# A nanobody against an AraC/XylS-type helix-turn-helix protein

The target is an HTH AraC/XylS-type domain-containing protein from Eubacteriales, and the sequence used here may be just one domain of it. Proteins of this family typically bind DNA and regulate transcription.

Target sequence: MENVLLLRDNASGRKYSDILLKAKSYITENYMQEDMSLNRLASHVNMSPSYFSSVFSQESGMTFVEYLTEVRMDKAKELLMCSNQKTSEIGYQVGYKDSHYFNYIFKKTQKCSPKEYRLRGKKVPEINLLQKISNI

Starting nanobody (VHH): QVQLQESGGGLVQAGGSLRLSCAASGSIVSIHLMGWYRQAPGKQRELVAHSDDDGDAEYADSVKGRFTISRDNAKNTVYLQMNSLKPEDTAVYYCNAIAQLRFEPPKSYWGQGTQVTVSS

In silico complex, binder last:
């Protein structure tokens, strides 16, 4: 009887790792949609929102909203460095319809404005290139 | 969901003052930004002022020095003190909140608007 319970616990552990990978893939494909939500993600992996929220936080070390924000900010930083698009257009592309909120959340999380970020990156391009290569 | 209740609009003479209030209600986890936009007839809606959850404020250039935004986080309420009003300030003023509900990323919510009319 205990061996059956241990096998189910091991399968649940692998199931949670697989669920986390599926969830992160879904976020990667859908982060730009303003209505991206835990409810949509939980439905995608066939779990209740409360249960999925607990699993996601435990397995990833952050909440769904924190992770989504991080994905969006990483993409926003890429667009700031690799294009001349207006910051409002970049915010829109990464899922923020309100440009003032995009400026707020970028500054809150990155500790500088999007405009300041773009200017700082242009002053030290060699360092940024080396960092991108080493992260591969 | 989230409901925003505005009050304090009306008719005032140029040079006068008005104080707008907006209270947010609903199953709100947090409010990241709260503030005011305005829309005059035939014009696009524009930011007037917003305050973040740390009390930092941003103002449109046209209202700096005349308008003051303040926020009571315990009541989920934002206030706009409008002094030295000009006819150009005539518009519908809309409360806006960027609020987070449980299990959702922050979203924008709007009040129904309150009319401010400044007569010359």

Both chains are numbered sequentially, so the nanobody positions follow no antibody numbering scheme. Nothing here is measured: the structures are predicted, and each effect comes from comparing one modelled interface with another.

The site has two neighbouring parts. One is a helical face bearing target H100, Y101, Y104 and K108, with D98 in the loop just before it. The other is a largely hydrophobic patch formed by target L38, F64, V65 and L68, bordered by M36, S37, N39 and S53.

In the starting model, binder H32 and L33 of CDR1 lie against the two tyrosines, while framework Y37 and L47 meet target H100. From CDR2, D52 and D53 touch target Y104, and D53 and D54 form salt bridges with target K108. CDR3 spans both parts, with I98 and P106 on target Y101, and F103 and P105 on the hydrophobic patch.

Mutations are always in the binder. Each variant is made from, and compared with, the best design so far, which I call the parent.

## CDR1 and the tyrosine face

L33→E is predicted to diminish binding sharply. The parent's leucine rests against target Y101 and Y104, whereas the glutamate variant cannot be placed on the target with confidence. A carboxylate is costly to strip of water, and these aromatic rings probably offer it little in return.

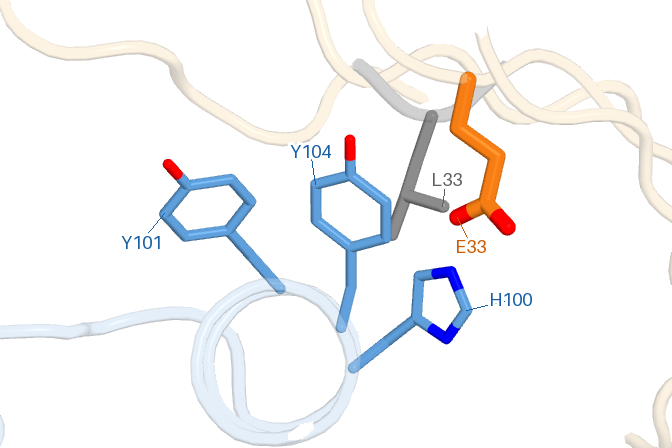
Binder L33→E beside target H100, Y101 and Y104, with the old side chain in gray, the new one in orange and the target's residues in blue. In every panel, a dashed line is a polar contact in that particular model; the description keeps to bonds found in a majority of the models.

L33→Q is also predicted to bind far more weakly. Again the leucine's packing on the tyrosines gives way to an uncertain pose. Glutamine is neutral, so charge cannot be the whole problem. The position more likely needs a nonpolar side chain that fits the rings.

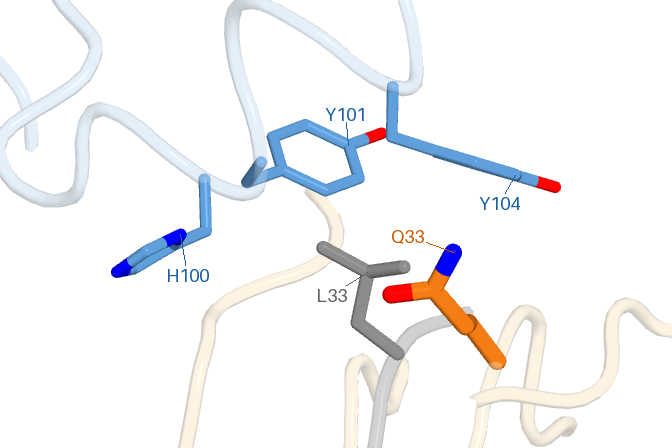
Binder L33→Q with target H100, Y101 and Y104.

D52→L/P106→W is predicted to cause a large loss of binding. In the parent, D52 lies against target Y104 and P106 against target Y101, but the variant has no dependable binding mode. Tryptophan is much bulkier than proline and frees a backbone angle that proline holds fixed, so it could disturb CDR3. The leucine may be just as responsible, since the two arrive together.

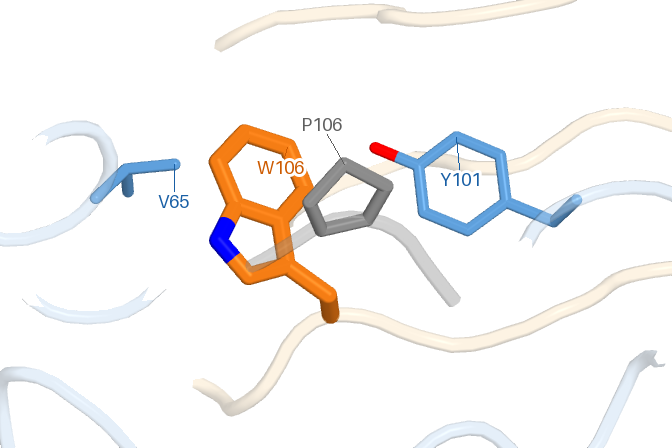
Binder P106→W near target V65 and Y101.

With L33→Q/D53→E/N96→R, predicted binding again falls steeply. The parent's D53 hydrogen-bonds to target Y104 and pairs with K108, while its N96 only grazes target D98. Glutamate keeps the charge and arginine could in principle pair with D98, but no reliable complex emerges. L33→Q is damaging enough alone that we learn little about the other two.

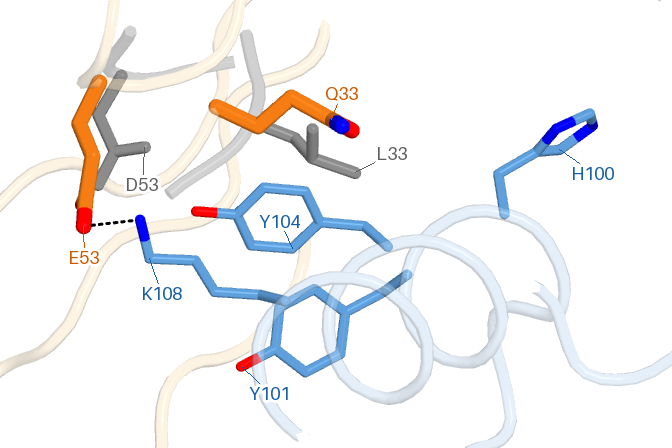
Binder L33→Q and D53→E with target H100, Y101, Y104 and K108.

L33→M/I98→L/F103→T is predicted to bind much more weakly. All three positions make nonpolar contacts in the parent: L33 with both tyrosines, I98 with target Y101, and F103 with target L38, P49 and S53. F103 also shares a backbone hydrogen bond with L38. The variant's placement is unresolved. Methionine and leucine keep the hydrophobic character but alter the shape, and threonine removes much of the surface, so any of them could contribute.

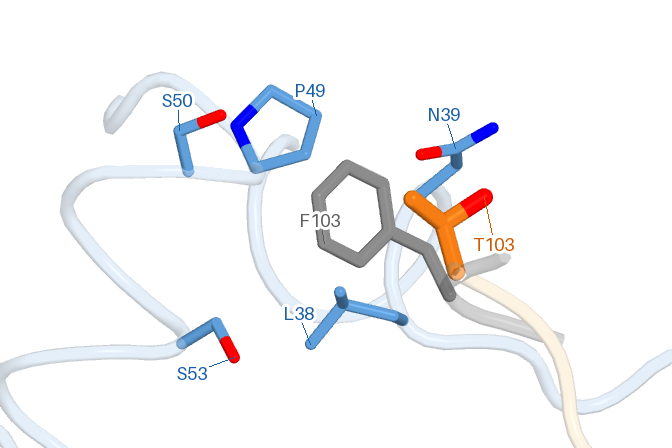
Binder F103→T among target L38, N39, P49, S50 and S53.

## The L38 patch and the Y104 ring

H32→F/F103→L is predicted to boost binding, and it becomes the parent. Phenylalanine at 32 gives up the histidine's hydrogen bond to target Y101 but keeps the packing on both tyrosines. Leucine at 103 retains a contact with target L38, though not the backbone hydrogen bond.

The neighbours adjust too. Binder E104 now lies against target S37 and hydrogen-bonds to the L38 backbone, L33 reaches target H100, and P105 leaves target M36. A less polar ring may suit the tyrosines, and a smaller residue at 103 may let CDR3 settle differently, but neither mutation can be credited separately.

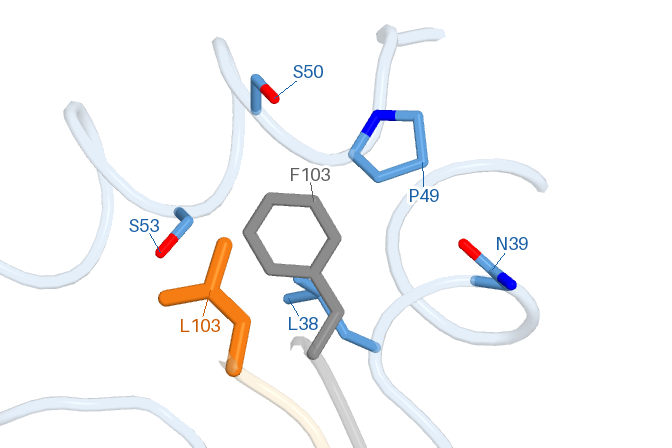
Binder F103→L with target L38, N39, P49, S50 and S53.

D53→P is predicted to bind more tightly and is carried forward as well. In the current parent the aspartate hydrogen-bonds to target Y104, and the proline packs against that tyrosine instead. Proline rings often sit well on aromatic rings, and this one may also stiffen CDR2. As at position 32, a design that trades a hydrogen bond for nonpolar contact comes out ahead, and here the mutation stands alone.

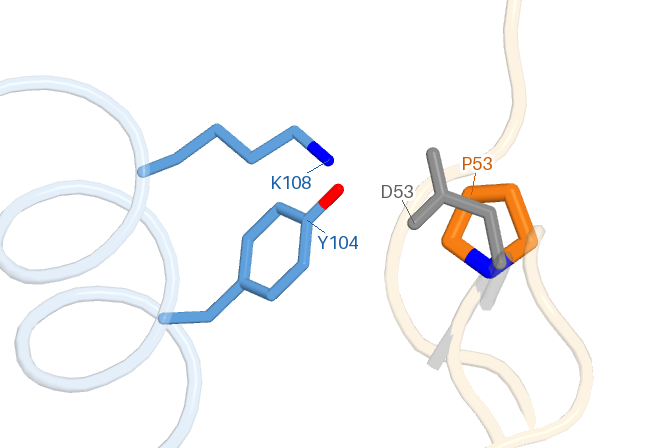
Binder D53→P next to target Y104 and K108.

## CDR3 and the surroundings of D98

I98→R/E104→Y/P105→Y is predicted to diminish binding severely. The arginine forms a salt bridge with target D98, replacing the isoleucine's packing on D98 and Y101, but the nanobody adopts a different pose. Binder E104 had been hydrogen-bonding to the backbone of target L38 and N39 and to the N39 side chain, whereas its replacement lies against target V65. P105 had been seated on target F64, V65 and L68, and the tyrosine there only brushes target Y101. The new salt bridge appears to be poor compensation for losing CDR3's hold on the patch.

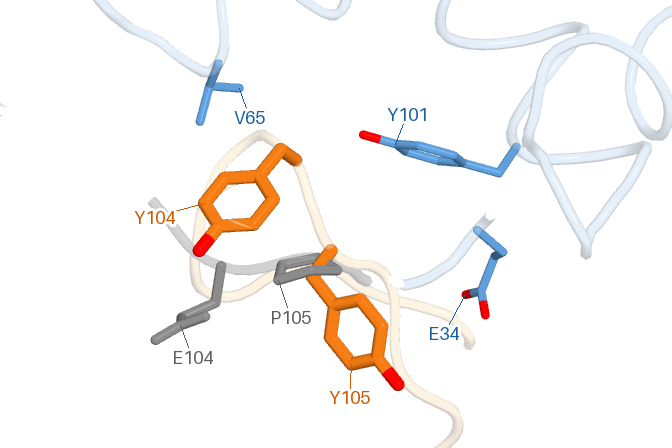
Binder E104→Y and P105→Y with target E34, V65 and Y101, the old binder being laid onto the new pose.

L33→I/N96→D/K107→H is predicted to bind more weakly, though the loss is less drastic. Isoleucine keeps target H100 and Y101 but misses Y104, which the leucine reaches. The new aspartate puts a negative charge close to target D98, where the asparagine made only glancing contact. Position 107 goes from no steady contact to skimming target E34, D35 and M36, and binder H50 gains a hydrogen bond to D98. Poorer packing and charge repulsion are both plausible causes.

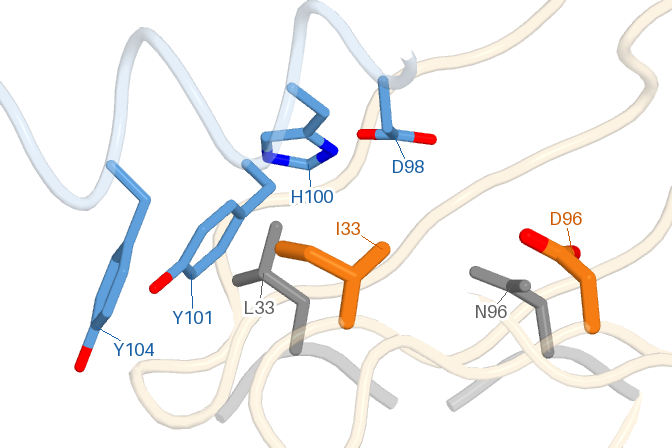
Binder L33→I and N96→D with target D98, H100, Y101 and Y104.

For N96→Y/I98→Y, the prediction is much weaker binding. Locally the change looks attractive: the tyrosine at 96 hydrogen-bonds to target D98 and packs against it and H100, while the one at 98 keeps target Y101. But the pose shifts. Binder F32 and P53 come off target Y104, and L33 comes off H100. In exchange, binder Y37 meets H100, and D52 makes polar contacts with target Y104 and K108. My reading is that the added bulk displaces CDR1 and CDR2 from packing that is worth more than these gains.

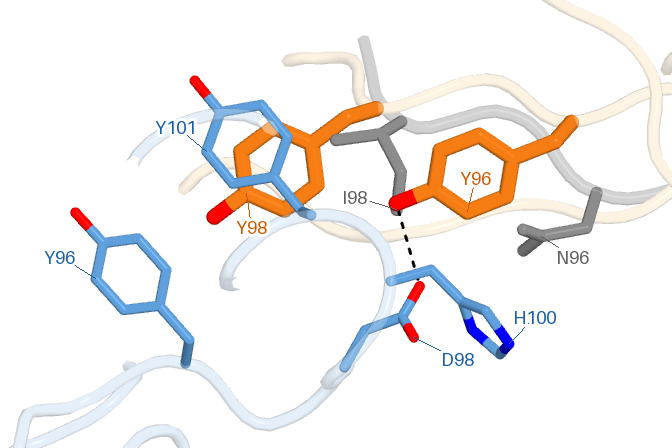
Binder I98→Y and N96→Y with target Y96, D98, H100 and Y101.

## The CDR loops, from rim to centre

V29→T leaves predicted binding essentially unchanged, and the parent stays. Neither side chain makes steady contact with the target, and the two are similar in size and branching. Binder L103 loses touch with target S53, and P105 with target L68, at no evident cost.

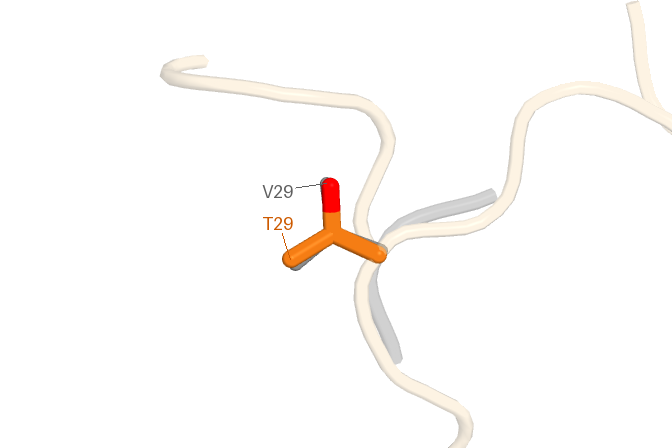
Binder V29→T, with no target residue close enough to be drawn.

L33→V/E104→Q/S108→I is predicted to weaken binding greatly, and the complex no longer takes a well-defined form. Valine is shorter than the leucine that spans target H100, Y101 and Y104. Glutamine changes the carboxylate that accepts hydrogen bonds around target L38 and N39. Isoleucine adds bulk where binder S108 just skirts target D98. Each is a reasonable suspect, and this variant cannot separate them.

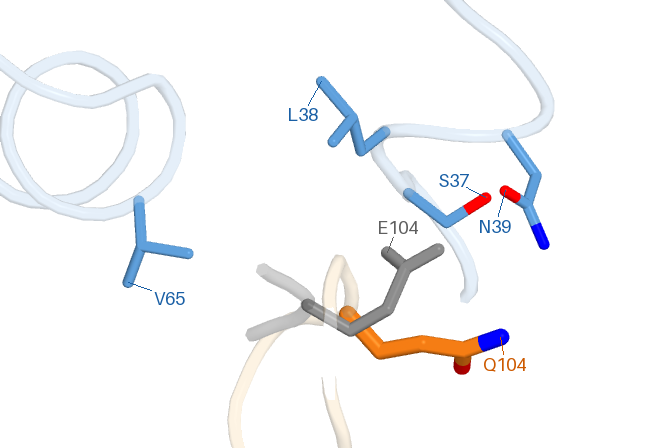
Binder E104→Q beside target S37, L38, N39 and V65.

P106→L by itself is predicted to diminish binding drastically. The proline packs on target Y101, and with leucine the model finds no convincing arrangement. Hydrophobicity alone is evidently not enough. Proline's compact ring, or the conformation it imposes alongside P105, probably matters, which would also fit the earlier result with tryptophan.

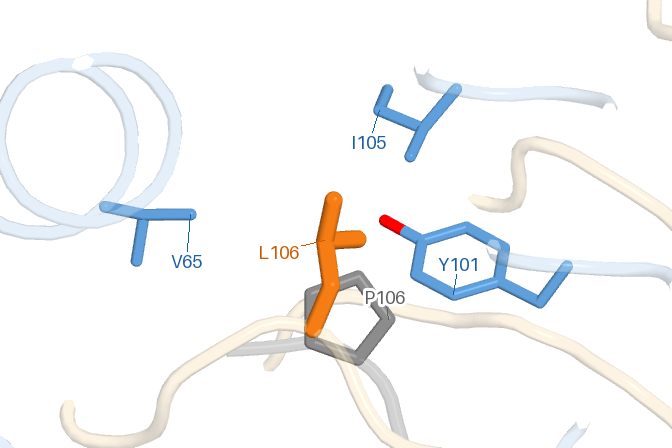
Binder P106→L near target V65, Y101 and I105.

P53→G/I98→L is predicted to bind far more weakly. Glycine removes the ring that lies on target Y104 and loosens the backbone. Leucine moves the branch point of the side chain that fits against target D98 and Y101. With no trustworthy pose, the blame cannot be divided, although I98→L has now appeared in two heavily weakened variants.

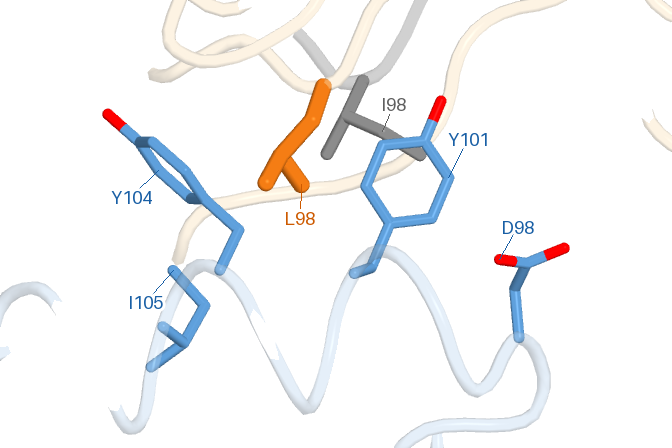
Binder I98→L with target D98, Y101, Y104 and I105.

S30→K/A57→P/R102→G is predicted to boost binding, and this variant becomes the parent. None of the three positions contacts the target steadily before or after, and the only other change is that binder L103 moves off target S53. The contacts do not explain the gain. Proline and glycine alter backbone preferences, so an effect on loop shape is possible, but that is conjecture.

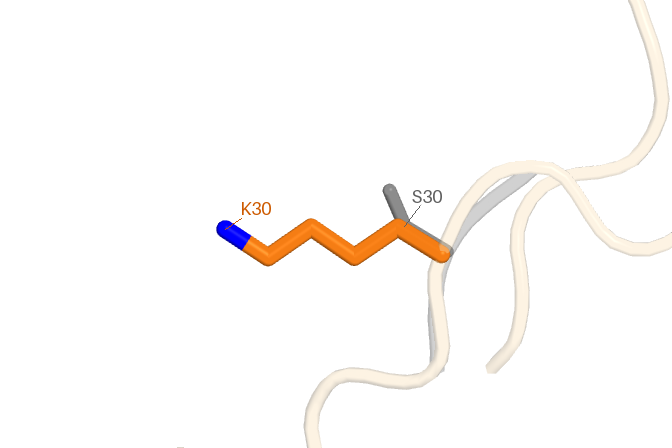
Binder S30→K, with no target residue near enough to show.

Q100→Y/P105→M/P106→Y brings a large predicted drop in binding. Binder Q100 hardly reaches target V65, but P105 sits on target F64, V65 and L68, and P106 on Y101. The variant has no credible docked position. Replacing both prolines with larger, more flexible residues probably costs CDR3 its fit, consistent with the other variants that alter either one.

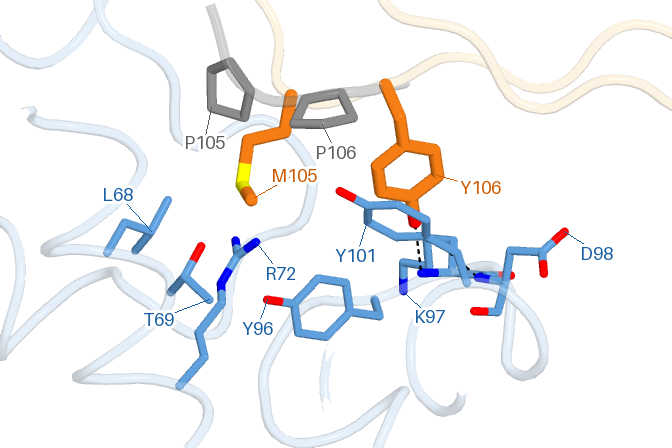
Binder P105→M and P106→Y with target L68, T69, R72, Y96, K97, D98 and Y101.

D56→N is predicted to bind about as well as the parent, so it is not kept. This CDR2 position has no steady target contact with either residue, and its charge seems to matter little.

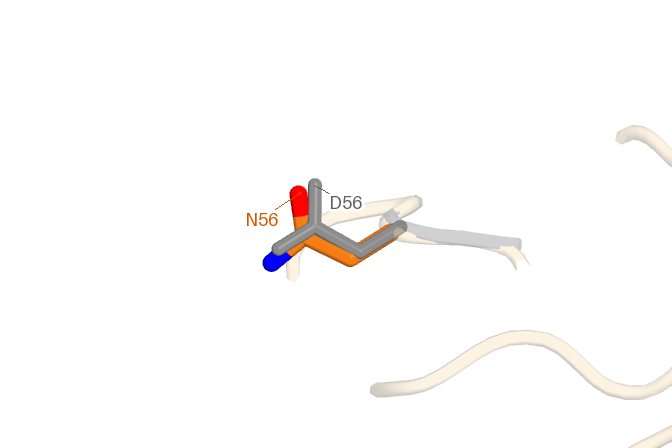
Binder D56→N, with no target residue within drawing range.

L33→S/D52→S/L103→K is predicted to diminish binding markedly, leaving the pose undetermined. The serines shorten side chains that lie on the aromatic face, L33 on target H100, Y101 and Y104, and D52 on Y104. Lysine brings a charge to where leucine meets target L38. Both parts of the site probably lose packing, in unknown proportions.

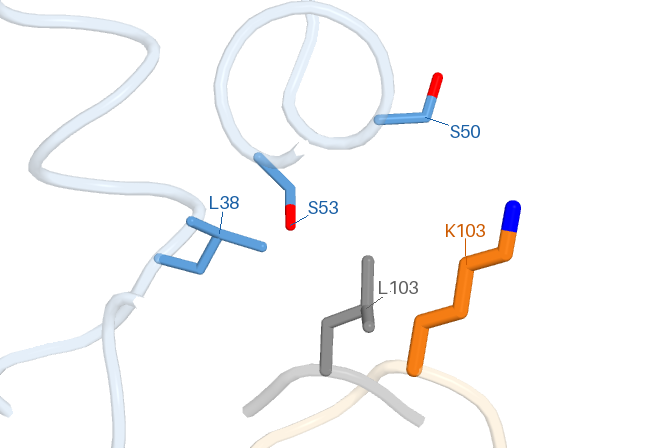
Binder L103→K with target L38, S50 and S53, the variant being laid onto the earlier design's pose.

## The interface as a whole

The best design carries S30→K/H32→F/D53→P/A57→P/R102→G/F103→L. It is predicted to bind far more tightly than the starting nanobody, and its interface is modelled with confidence.

Final sequence: QVQLQESGGGLVQAGGSLRLSCAASGSIVKIFLMGWYRQAPGKQRELVAHSDPDGDPEYADSVKGRFTISRDNAKNTVYLQMNSLKPEDTAVYYCNAIAQLGLEPPKSYWGQGTQVTVSS

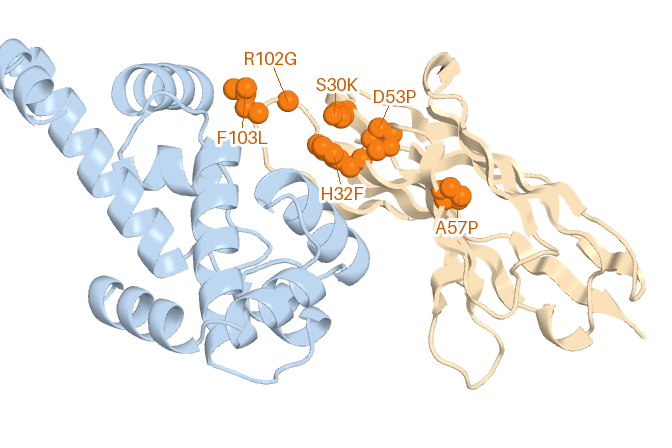
The whole final complex, with the target in pale blue, the binder in pale orange and the side chains that differ from the start as orange spheres.

On the face formed by target H100, Y101 and Y104, the predictions favor closely fitted nonpolar side chains: binder F32, L33, P53, I98 and P106. The clearest evidence comes from single mutations, which support leucine over glutamate or glutamine at 33, proline over aspartate at 53, and proline over leucine at 106. Binder L47 and H50 also cover target H100, and D52 lies on target Y104.

On the other patch, the favored design has a leucine at 103 against target L38 and a proline at 105 on target F64, V65 and L68. Between them, binder E104 accepts hydrogen bonds from target L38 and N39. At the edges of the tyrosine face, binder D54 pairs with target K108, and Y37 hydrogen-bonds to target D98. These assignments rest on the modelled contacts and on combined mutations, so they are less certain.

The predictions argue against polar residues at binder 33 and against replacing the CDR3 prolines. More tentatively, they disfavor reshaping binder I98, adding bulk at 96 and 98, or placing an acid beside target D98. Binder 29 and 56 tolerate conservative changes, and positions outside the contact surface can still help. In these models, a new hydrogen bond or salt bridge does not make up for unseating the loops from the tyrosines or the hydrophobic patch.